# Exploring a nanobody interface with a BrnT family toxin

The target, a BrnT family toxin from Gemmatimonadota (possibly one domain of it): MAILPDYFPDLEGFQWDAGNQAKNWDGHQVASGEIEQSFFNRPVIVAADRKHSRVEARHYLLGRSNEGRELTITFTIRGRLIRPIMARPMSRRERREYAQRKAVEAEGT

The starting nanobody: QVQLQESGGGLVQAGGSLRLSCAASGSIPGFNLMGWYRQAPGKQRELVAAILGAGAINYANSVKGRFTISRDNAANTVYLQMNSLKPEDTAVYYCNVLLIDLSKSNEDYWGQGTQVTVSS

Folding the sequences together gives this model.
């Protein structure tokens, strides 16, 4: 019986191809660089989307670009690469949650 | 649980160099983004450099060409070589490890911080 992994593999980078790069530009004007930056800036919040992950695991990231743009990124893992699926500005609820996290981290430093 | 031990900070003259080290103890499964962030008094904590596994690296624009991040995955240790230091690099430098367990919420682990002071 196959057991699905409970954790990410050791990741090494990002996967981009025609299937996901044009999709991320439509309607939201989020560059691939901004998506990648969001993983490296802090704070970051990552959660699994188990409702929609039956065939391939999907995840959400709340983060920000180097210029401060607050983004929600949906991604999956292909081998050792992060594959972004969609990126958009955070909703009002997501911004509130993110702001709370920023306040907690600023206070604890 | 992950514990982080930073070392290598101190006082240095402008133009000088320092090398920071951060050793992680405990289990670091899966998503293992490690890096360095800094905070000057009255300012927000900002990215300096971070590395995803053995691959992708991101530097703050203010440190590109002067700072180099590297990682020894076997020792769970990340390094920051800081060259051509400037007074504006003065800050507390924090090591960070981001762990994401697919069955749990993401967890950020932070070191205690190490002071870097660059005199003119």
């Amino acid at each position: 019986m196959a057991i699905l992994p409970d954790y990410f593999p050791d990741l090494e980078g990002f996967q981009w191809d025609a299937g996901n790069q044009a999709k991320n530009w439509d309607g939201h004007q989020v560059a691939s660089g901004e998506i990648e930056q969001s993983f490296f800036n802090r704070p970051v919040i990552v959660a699994a989307d188990r409702k929609h992950s039956r065939v391939e695991a999907r995840h959400y990231l709340l983060g920000r670009s180097n210029e401060g743009r607050e983004l929600t990124i949906t991604f999956t893992i292909r081998g050792r690469l992060i594959r972004p699926i969609m990126a958009r500005p955070m909703s009002r609820r997501e911004r509130r949650e993110y702001a709370q996290r920023k306040a907690v981290e600023a206070e604890g430093t | 649980q992950v514990q982080l031990q930073e070392s290598g900070g101190g006082l240095v003259q402008a133009g000088g160099s320092l090398r920071l080290s951060c050793a992680a103890s405990g289990s670091i499964p899966g998503f293992n983004l490690m890096g360095w962030y800094r905070q000057a008094p009255g300012k927000q904590r900002e990215l300096v450099a971070a590395i995803l596994g053995a691959g992708a690296i991101n530097y703050a624009n203010s440190v590109k060409g002067r700072f180099t991040i590297s990682r020894d995955n076997a020792a769970n240790t990340v390094y920051l070589q800081m060259n051509s230091l400037k007074p504006e690099d003065t800050a507390v430098y924090y090591c960070n490890v981001l762990l994401i367990d697919l069955s749990k919420s993401n967890e950020d682990y932070w070191g205690q911080g190490t002071q870097v002071t660059v005199s003119s």

The site combines a target loop running from Asp6 to Phe14, a helix carrying Phe40, and the stretch that follows through Arg42, Val44 and Val46. At the start, the nanobody's CDR1 and CDR2 meet the loop and Phe40, while CDR3 spans Asp6, Phe8, Arg42 and both valines. Residues are numbered sequentially along each chain, not by an antibody scheme.

All structures and binding changes here are computed predictions, not experimental observations. Each variant is made from, and compared with, the best design so far, called the incumbent.

## 1. G30M + D101Q

Gly30 in CDR1 grazes target residues Tyr7 to Asp10, while Asp101 in CDR3 has no steady partner. What happens when they become methionine and glutamine?

Result: Predicted binding is reduced, and the starting design stays. The variant has no reliable pose from which to read contacts. Methionine may crowd the target loop, but the two mutations cannot be judged separately.

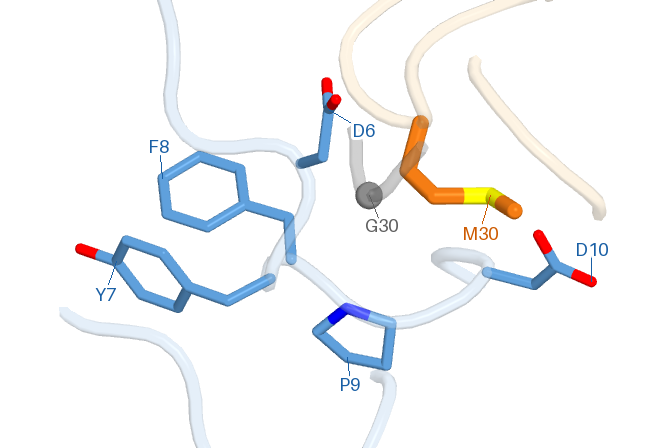
G30M beside target residues Asp6 to Asp10, with the old side chain gray, the new one orange and the target's residues blue. Here and below, any dashes link polar atoms that lie close in one sampled model; the text follows the consensus of the predictions, so the two can differ.

## 2. G53F + S103N

Gly53 in CDR2 forms a backbone hydrogen bond with target Leu11, and Ser103 in CDR3 brushes target Arg50. How do phenylalanine and asparagine fare here?

Result: The variant ranks worse and is dropped. Its placement on the target is uncertain. A large ring might not fit where the backbones approach so closely, though S103N could also be responsible.

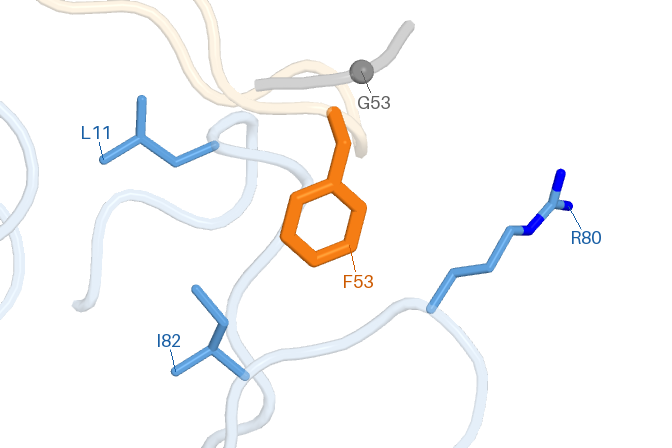
G53F with target Leu11, Arg80 and Ile82.

## 3. I57T + L102V

Ile57 in CDR2 makes no lasting contact, while Leu102 in CDR3 rests against target Asp6, Phe8 and His59. What do two smaller side chains do?

Result: Predicted binding is improved, and this variant becomes the incumbent. The pose shifts: Val102 meets target Phe8, Ala47 and Ala48, while Thr57 only skims target Phe40. Binder Gly30 gains a backbone hydrogen bond with target Leu11, and binder Asn58 bonds to target Asn66, although binder Tyr37 loses its bond to Phe40. The nanobody may be seating itself more favorably, but neither mutation can take sole credit.

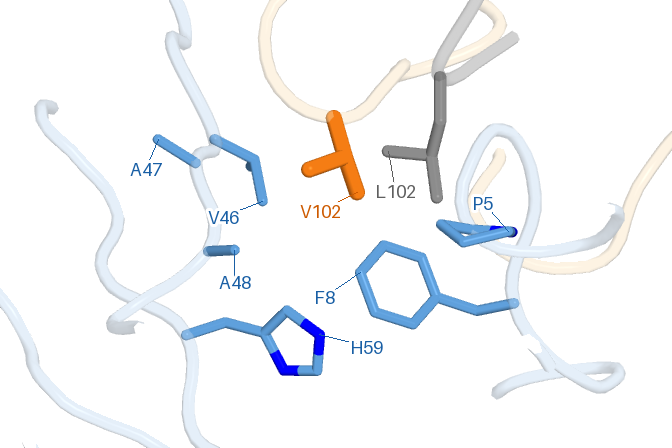
L102V with target Phe8, Ala47, Ala48 and His59, the old binder overlaid on the new pose.

## 4. L98P

Leu98, near the start of CDR3, lies against target Arg42. What is the effect of proline?

Result: This is a predicted loss, so leucine stays. Pro98 still touches Arg42, but binder Asn96 loses its hydrogen bond to that arginine and binder Ile100 leaves target Val44. Proline restricts the backbone and lacks an amide hydrogen, so it probably disturbs how its neighbors are presented.

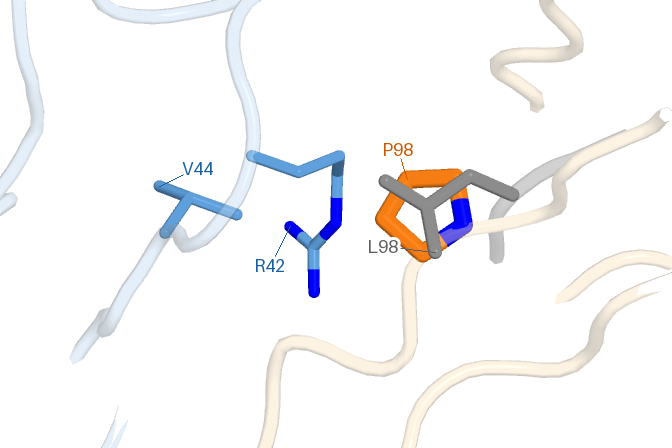
L98P with target Arg42 and Val44.

## 5. G30Q + G55N

Gly30 now makes backbone hydrogen bonds with target Phe8 and Leu11, and Gly55 in CDR2 does so with target Glu12. How does adding amide side chains compare?

Result: The variant scores below the incumbent and is set aside. Gln30 only grazes target Tyr7 and Asp10, and Asn55 hardly reaches Glu12. The glycines' backbone bonds are gone, as is the one from binder Ala56 to Glu12. Glycine probably allows a close approach at one or both positions.

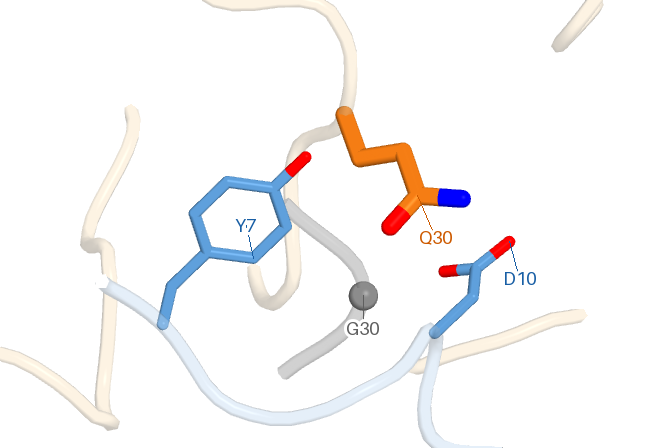
G30Q with target Tyr7 and Asp10, the old binder overlaid on the new pose.

## 6. K104G

Lys104 in CDR3 forms a salt bridge with target Asp6. What follows from removing its side chain?

Result: The variant is a better predicted binder and takes over as incumbent. Gly104 has only faint contact with target Val46 and Arg101. Elsewhere, binder Gly30, Tyr59 and Asn61 gain hydrogen bonds to target Asp10, Asn66 and Glu67, respectively, while binder Gly53 loses its bond with target Leu11. An exposed salt bridge can be worth little because water competes for both charges, and glycine may let CDR3 settle more easily.

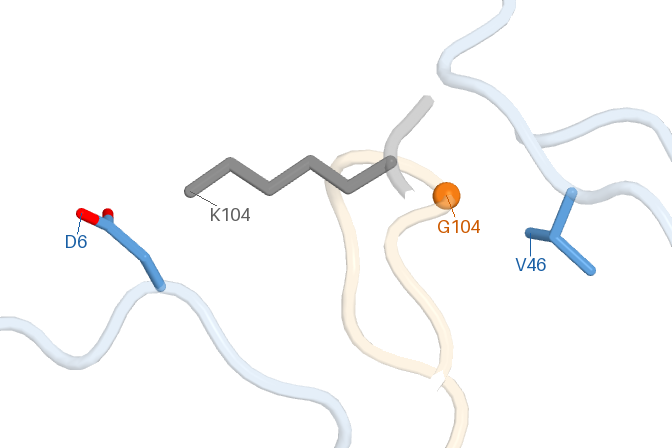
K104G with target Asp6 and Val46.

## 7. D101Y

Asp101 in CDR3 makes only glancing contact with target Phe8. How does tyrosine do in its place?

Result: This is a predicted gain, and the mutation is carried forward. Tyr101 lies against target Asp6 and Tyr7. Binder Ser103 gains hydrogen bonds to Asp6, while binder Asn106 loses one to target Val44. The ring probably helps by offering a broad packing surface, and the swap also removes a negative charge near an acidic target loop.

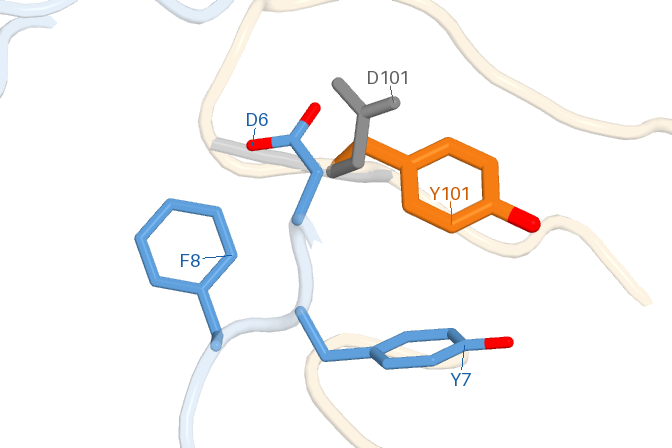
D101Y with target Asp6, Tyr7 and Phe8.

## 8. L98I + E107A

Leu98 leans on target Arg42, while Glu107, also in CDR3, has no consistent target contact. What comes of isoleucine and alanine?

Result: Predicted binding is essentially unchanged, and the incumbent stays. Ile98 only brushes Arg42, and Ala107 remains unengaged. Unless the effects cancel, close packing at position 98 seems dispensable, which fits a backbone explanation for the proline result.

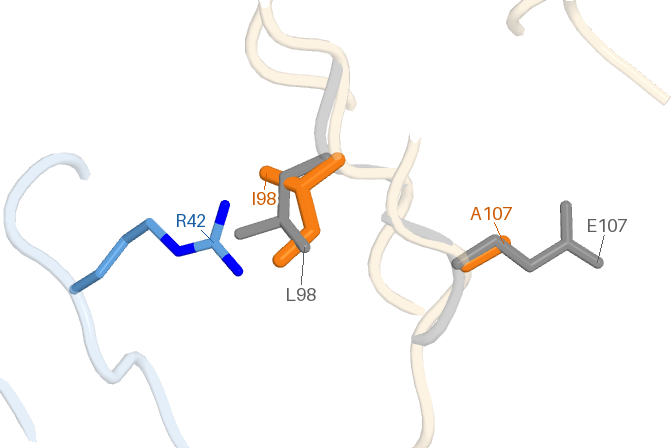
L98I + E107A with target Arg42.

## 9. N96Y + Y101I

In CDR3, Asn96 hydrogen-bonds to target Arg42, and Tyr101 covers target Asp6 and Tyr7. What if they become tyrosine and isoleucine?

Result: The pair ranks worse and is not kept. Tyr96 both bonds to Arg42 and rests against it, but Ile101 leaves the target loop and only skims target Val46. Binder Pro29, Leu98 and Ile100 also lose packing. Losing the ring at 101 is a plausible cause, though extra bulk at 96 may contribute.

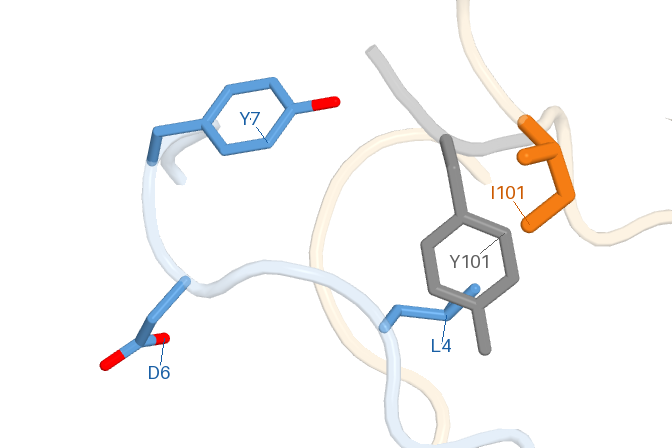
Y101I with target Leu4, Asp6 and Tyr7.

## 10. P29A + I51N

Pro29 in CDR1 sits against target Tyr7, and Ile51 in CDR2 is at the fringe of target Phe40. How do alanine and asparagine compare?

Result: The variant ranks about level with the incumbent, which is retained. Ala29 gives up Tyr7 and just grazes target Asp10, while Asn51 stays marginal. Binder Leu52 adds packing with target Gly13 and Phe14. Either the proline contact matters little or this new packing offsets its loss.

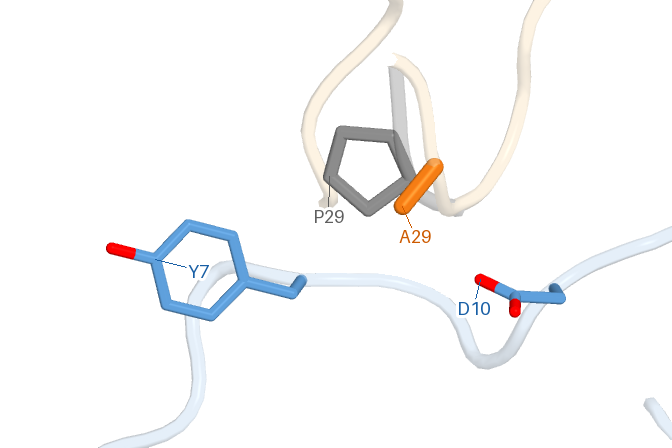
P29A with target Tyr7 and Asp10.

## 11. L52E

Leu52 in CDR2 nestles among target Leu11, Glu12 and Phe40. What does glutamate do there?

Result: Predicted binding is sharply reduced, and leucine stays. No dependable pose emerges. In the old arrangement, a carboxylate would lie against nonpolar side chains and near the acidic Glu12, both probably unfavorable.

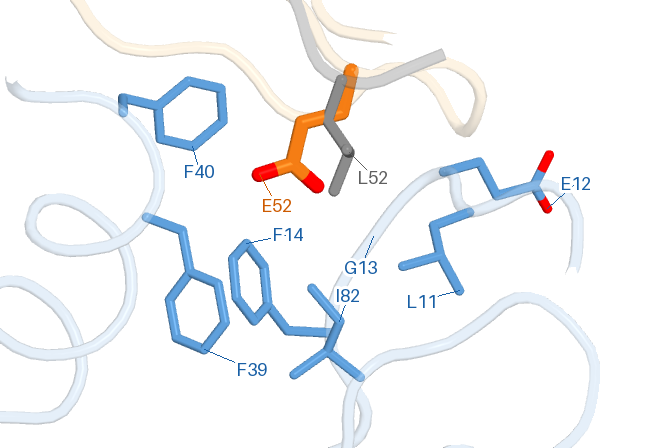
L52E overlaid on the incumbent's pose, with target Leu11 to Phe14, Phe39, Phe40 and Ile82.

## 12. L52N

Asparagine is close to leucine in size, polar and uncharged. How does it fare in Leu52's place against target Leu11, Glu12 and Phe40?

Result: It scores far below the incumbent and is discarded. The binding geometry is again unresolved. Charge alone therefore seems not to explain the glutamate result: this spot probably needs a nonpolar surface.

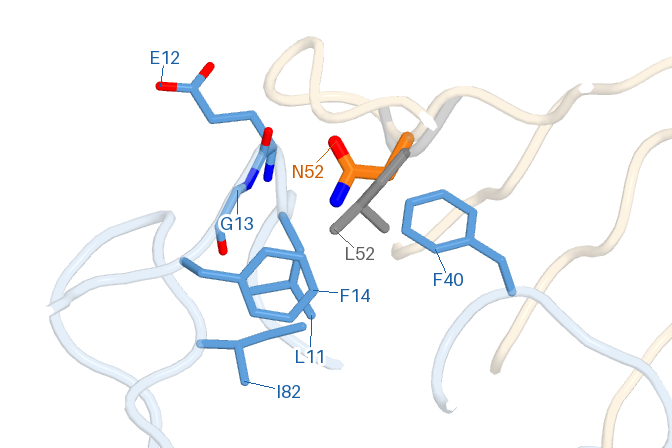
L52N overlaid on the incumbent's pose, with target Leu11 to Phe14, Phe40 and Ile82.

## 13. L33F

Leu33 in CDR1 presses against target Phe40. What changes with an aromatic ring?

Result: There is no clear predicted change, so Leu33 is kept. Phe33 reaches both target Phe39 and Phe40, and binder Phe31 picks up target Ile82. Meanwhile, CDR3 loses some contact with target Asp6 and Val44. The patch appears to accept either hydrophobic side chain, with gains and losses perhaps balancing.

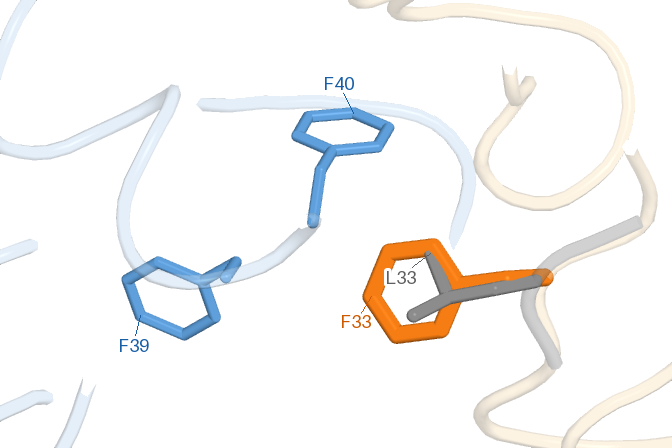
L33F with target Phe39 and Phe40.

## 14. L52V + Y101N

Leu52 contacts target Leu11, Glu12 and Phe40, while Tyr101 contacts target Asp6 and Tyr7. What happens when both shrink?

Result: The variant is a much poorer predicted binder and is dropped. Val52 keeps leucine's partners and adds target Gly13, while Asn101 retains only Tyr7. Binder Gly30, Ala56 and Tyr59 lose backbone hydrogen bonds, but others form. These contacts do not readily explain so large a loss, and neither mutation can be singled out.

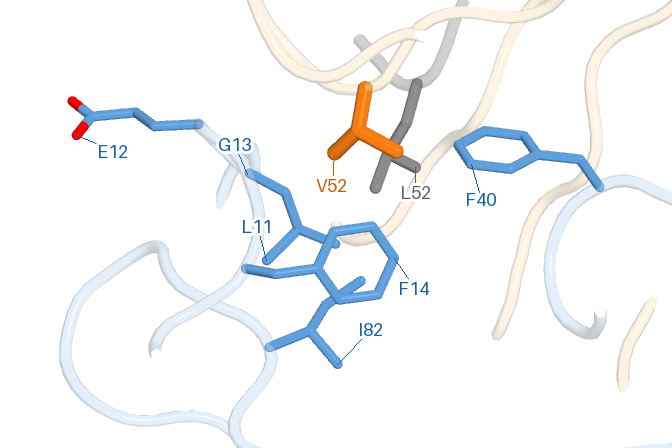
L52V with target Leu11 to Phe14, Phe40 and Ile82.

## 15. T57Y

Thr57 in CDR2 scarcely meets target Phe40. What does the larger tyrosine do?

Result: Predicted binding is about the same, and threonine stays. Tyr57 is just as peripheral. The backbone bond with target Glu12 passes from binder Ala56 to Gly55, and binder Ser103 loses a bond to target Asp6. The side chain at 57 probably points mostly away from the interface.

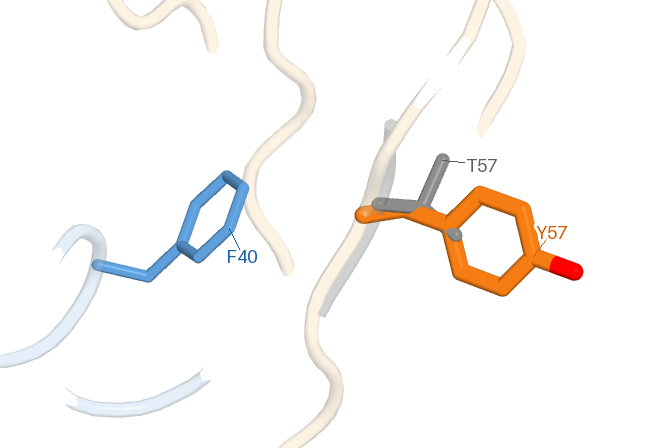
T57Y with target Phe40.

## 16. L52D

Aspartate branches like leucine but carries a negative charge. How does it do in place of Leu52, beside target Leu11, Glu12 and Phe40?

Result: This is a large predicted loss, and the incumbent stands. The variant cannot be placed with confidence. As with glutamate and asparagine, the likely cost is pulling a polar group out of water into a largely nonpolar patch.

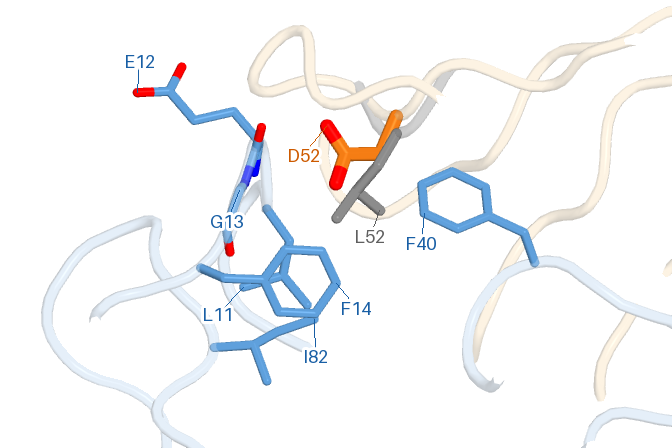
L52D overlaid on the incumbent's pose, with target Leu11 to Phe14, Phe40 and Ile82.

## 17. I100V

Ile100 in CDR3 spans target Val44 and Val46. What is the effect of trimming it by a methyl group?

Result: Predicted binding is effectively unchanged, so isoleucine remains. Val100 keeps Val46 but loses Val44, whose backbone regains a hydrogen bond from binder Asn106. A smaller branched hydrophobe seems sufficient here.

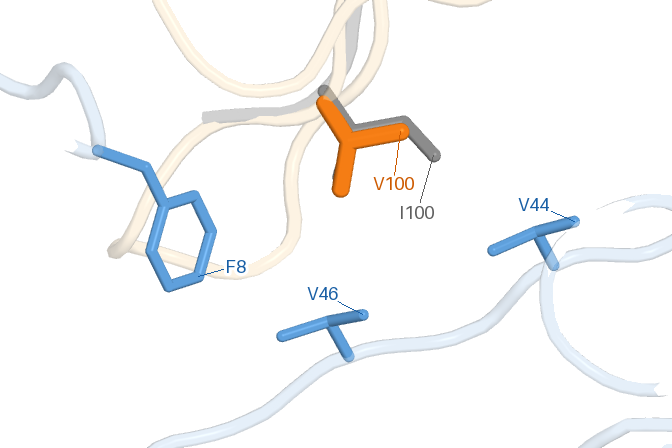
I100V with target Phe8, Val44 and Val46.

## The final design

The best design is variant 7, carrying I57T + D101Y + L102V + K104G. It ranks far better than the start in predicted binding, and its interface is modelled with confidence.

Final sequence: QVQLQESGGGLVQAGGSLRLSCAASGSIPGFNLMGWYRQAPGKQRELVAAILGAGATNYANSVKGRFTISRDNAANTVYLQMNSLKPEDTAVYYCNVLLIYVSGSNEDYWGQGTQVTVSS

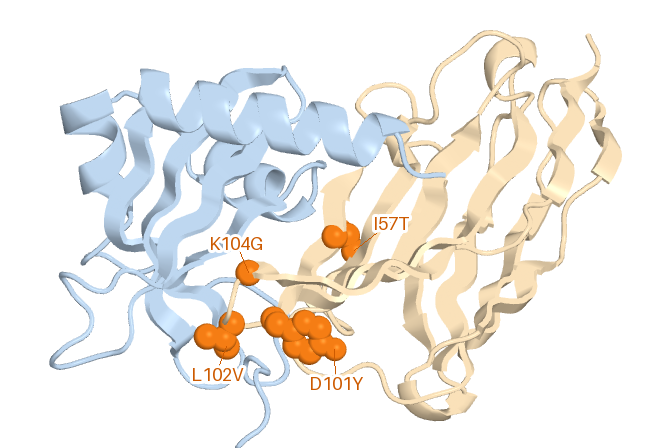
The whole final complex, with the target pale blue, the binder pale orange and side chains that differ from the start as orange spheres.

## What does this target want from a binder?

The predictions favor nonpolar cover for target Phe8, Leu11, Phe39 and Phe40, supplied by binder Phe31, Leu33 and Leu52. Leucine at 52 is the clearest preference, since every polar replacement brings a large predicted loss, and valine was never tested alone. Position 33 accepts leucine or phenylalanine.

In CDR3, they favor tyrosine at 101 against target Asp6 and Tyr7, and glycine over lysine at 104. Valine at 102 also packs on that target loop, though it arrived together with Thr57. Isoleucine or valine suits position 100, beside target Val46. Binder Asn96 and Asp108 meet target Arg42 with a hydrogen bond and a salt bridge.

The predictions argue against polar or acidic residues at 52 and proline at 98. More tentatively, because the evidence comes from paired mutations, they favor keeping glycine at binder positions 30, 53 and 55, where the backbone runs close to the target loop.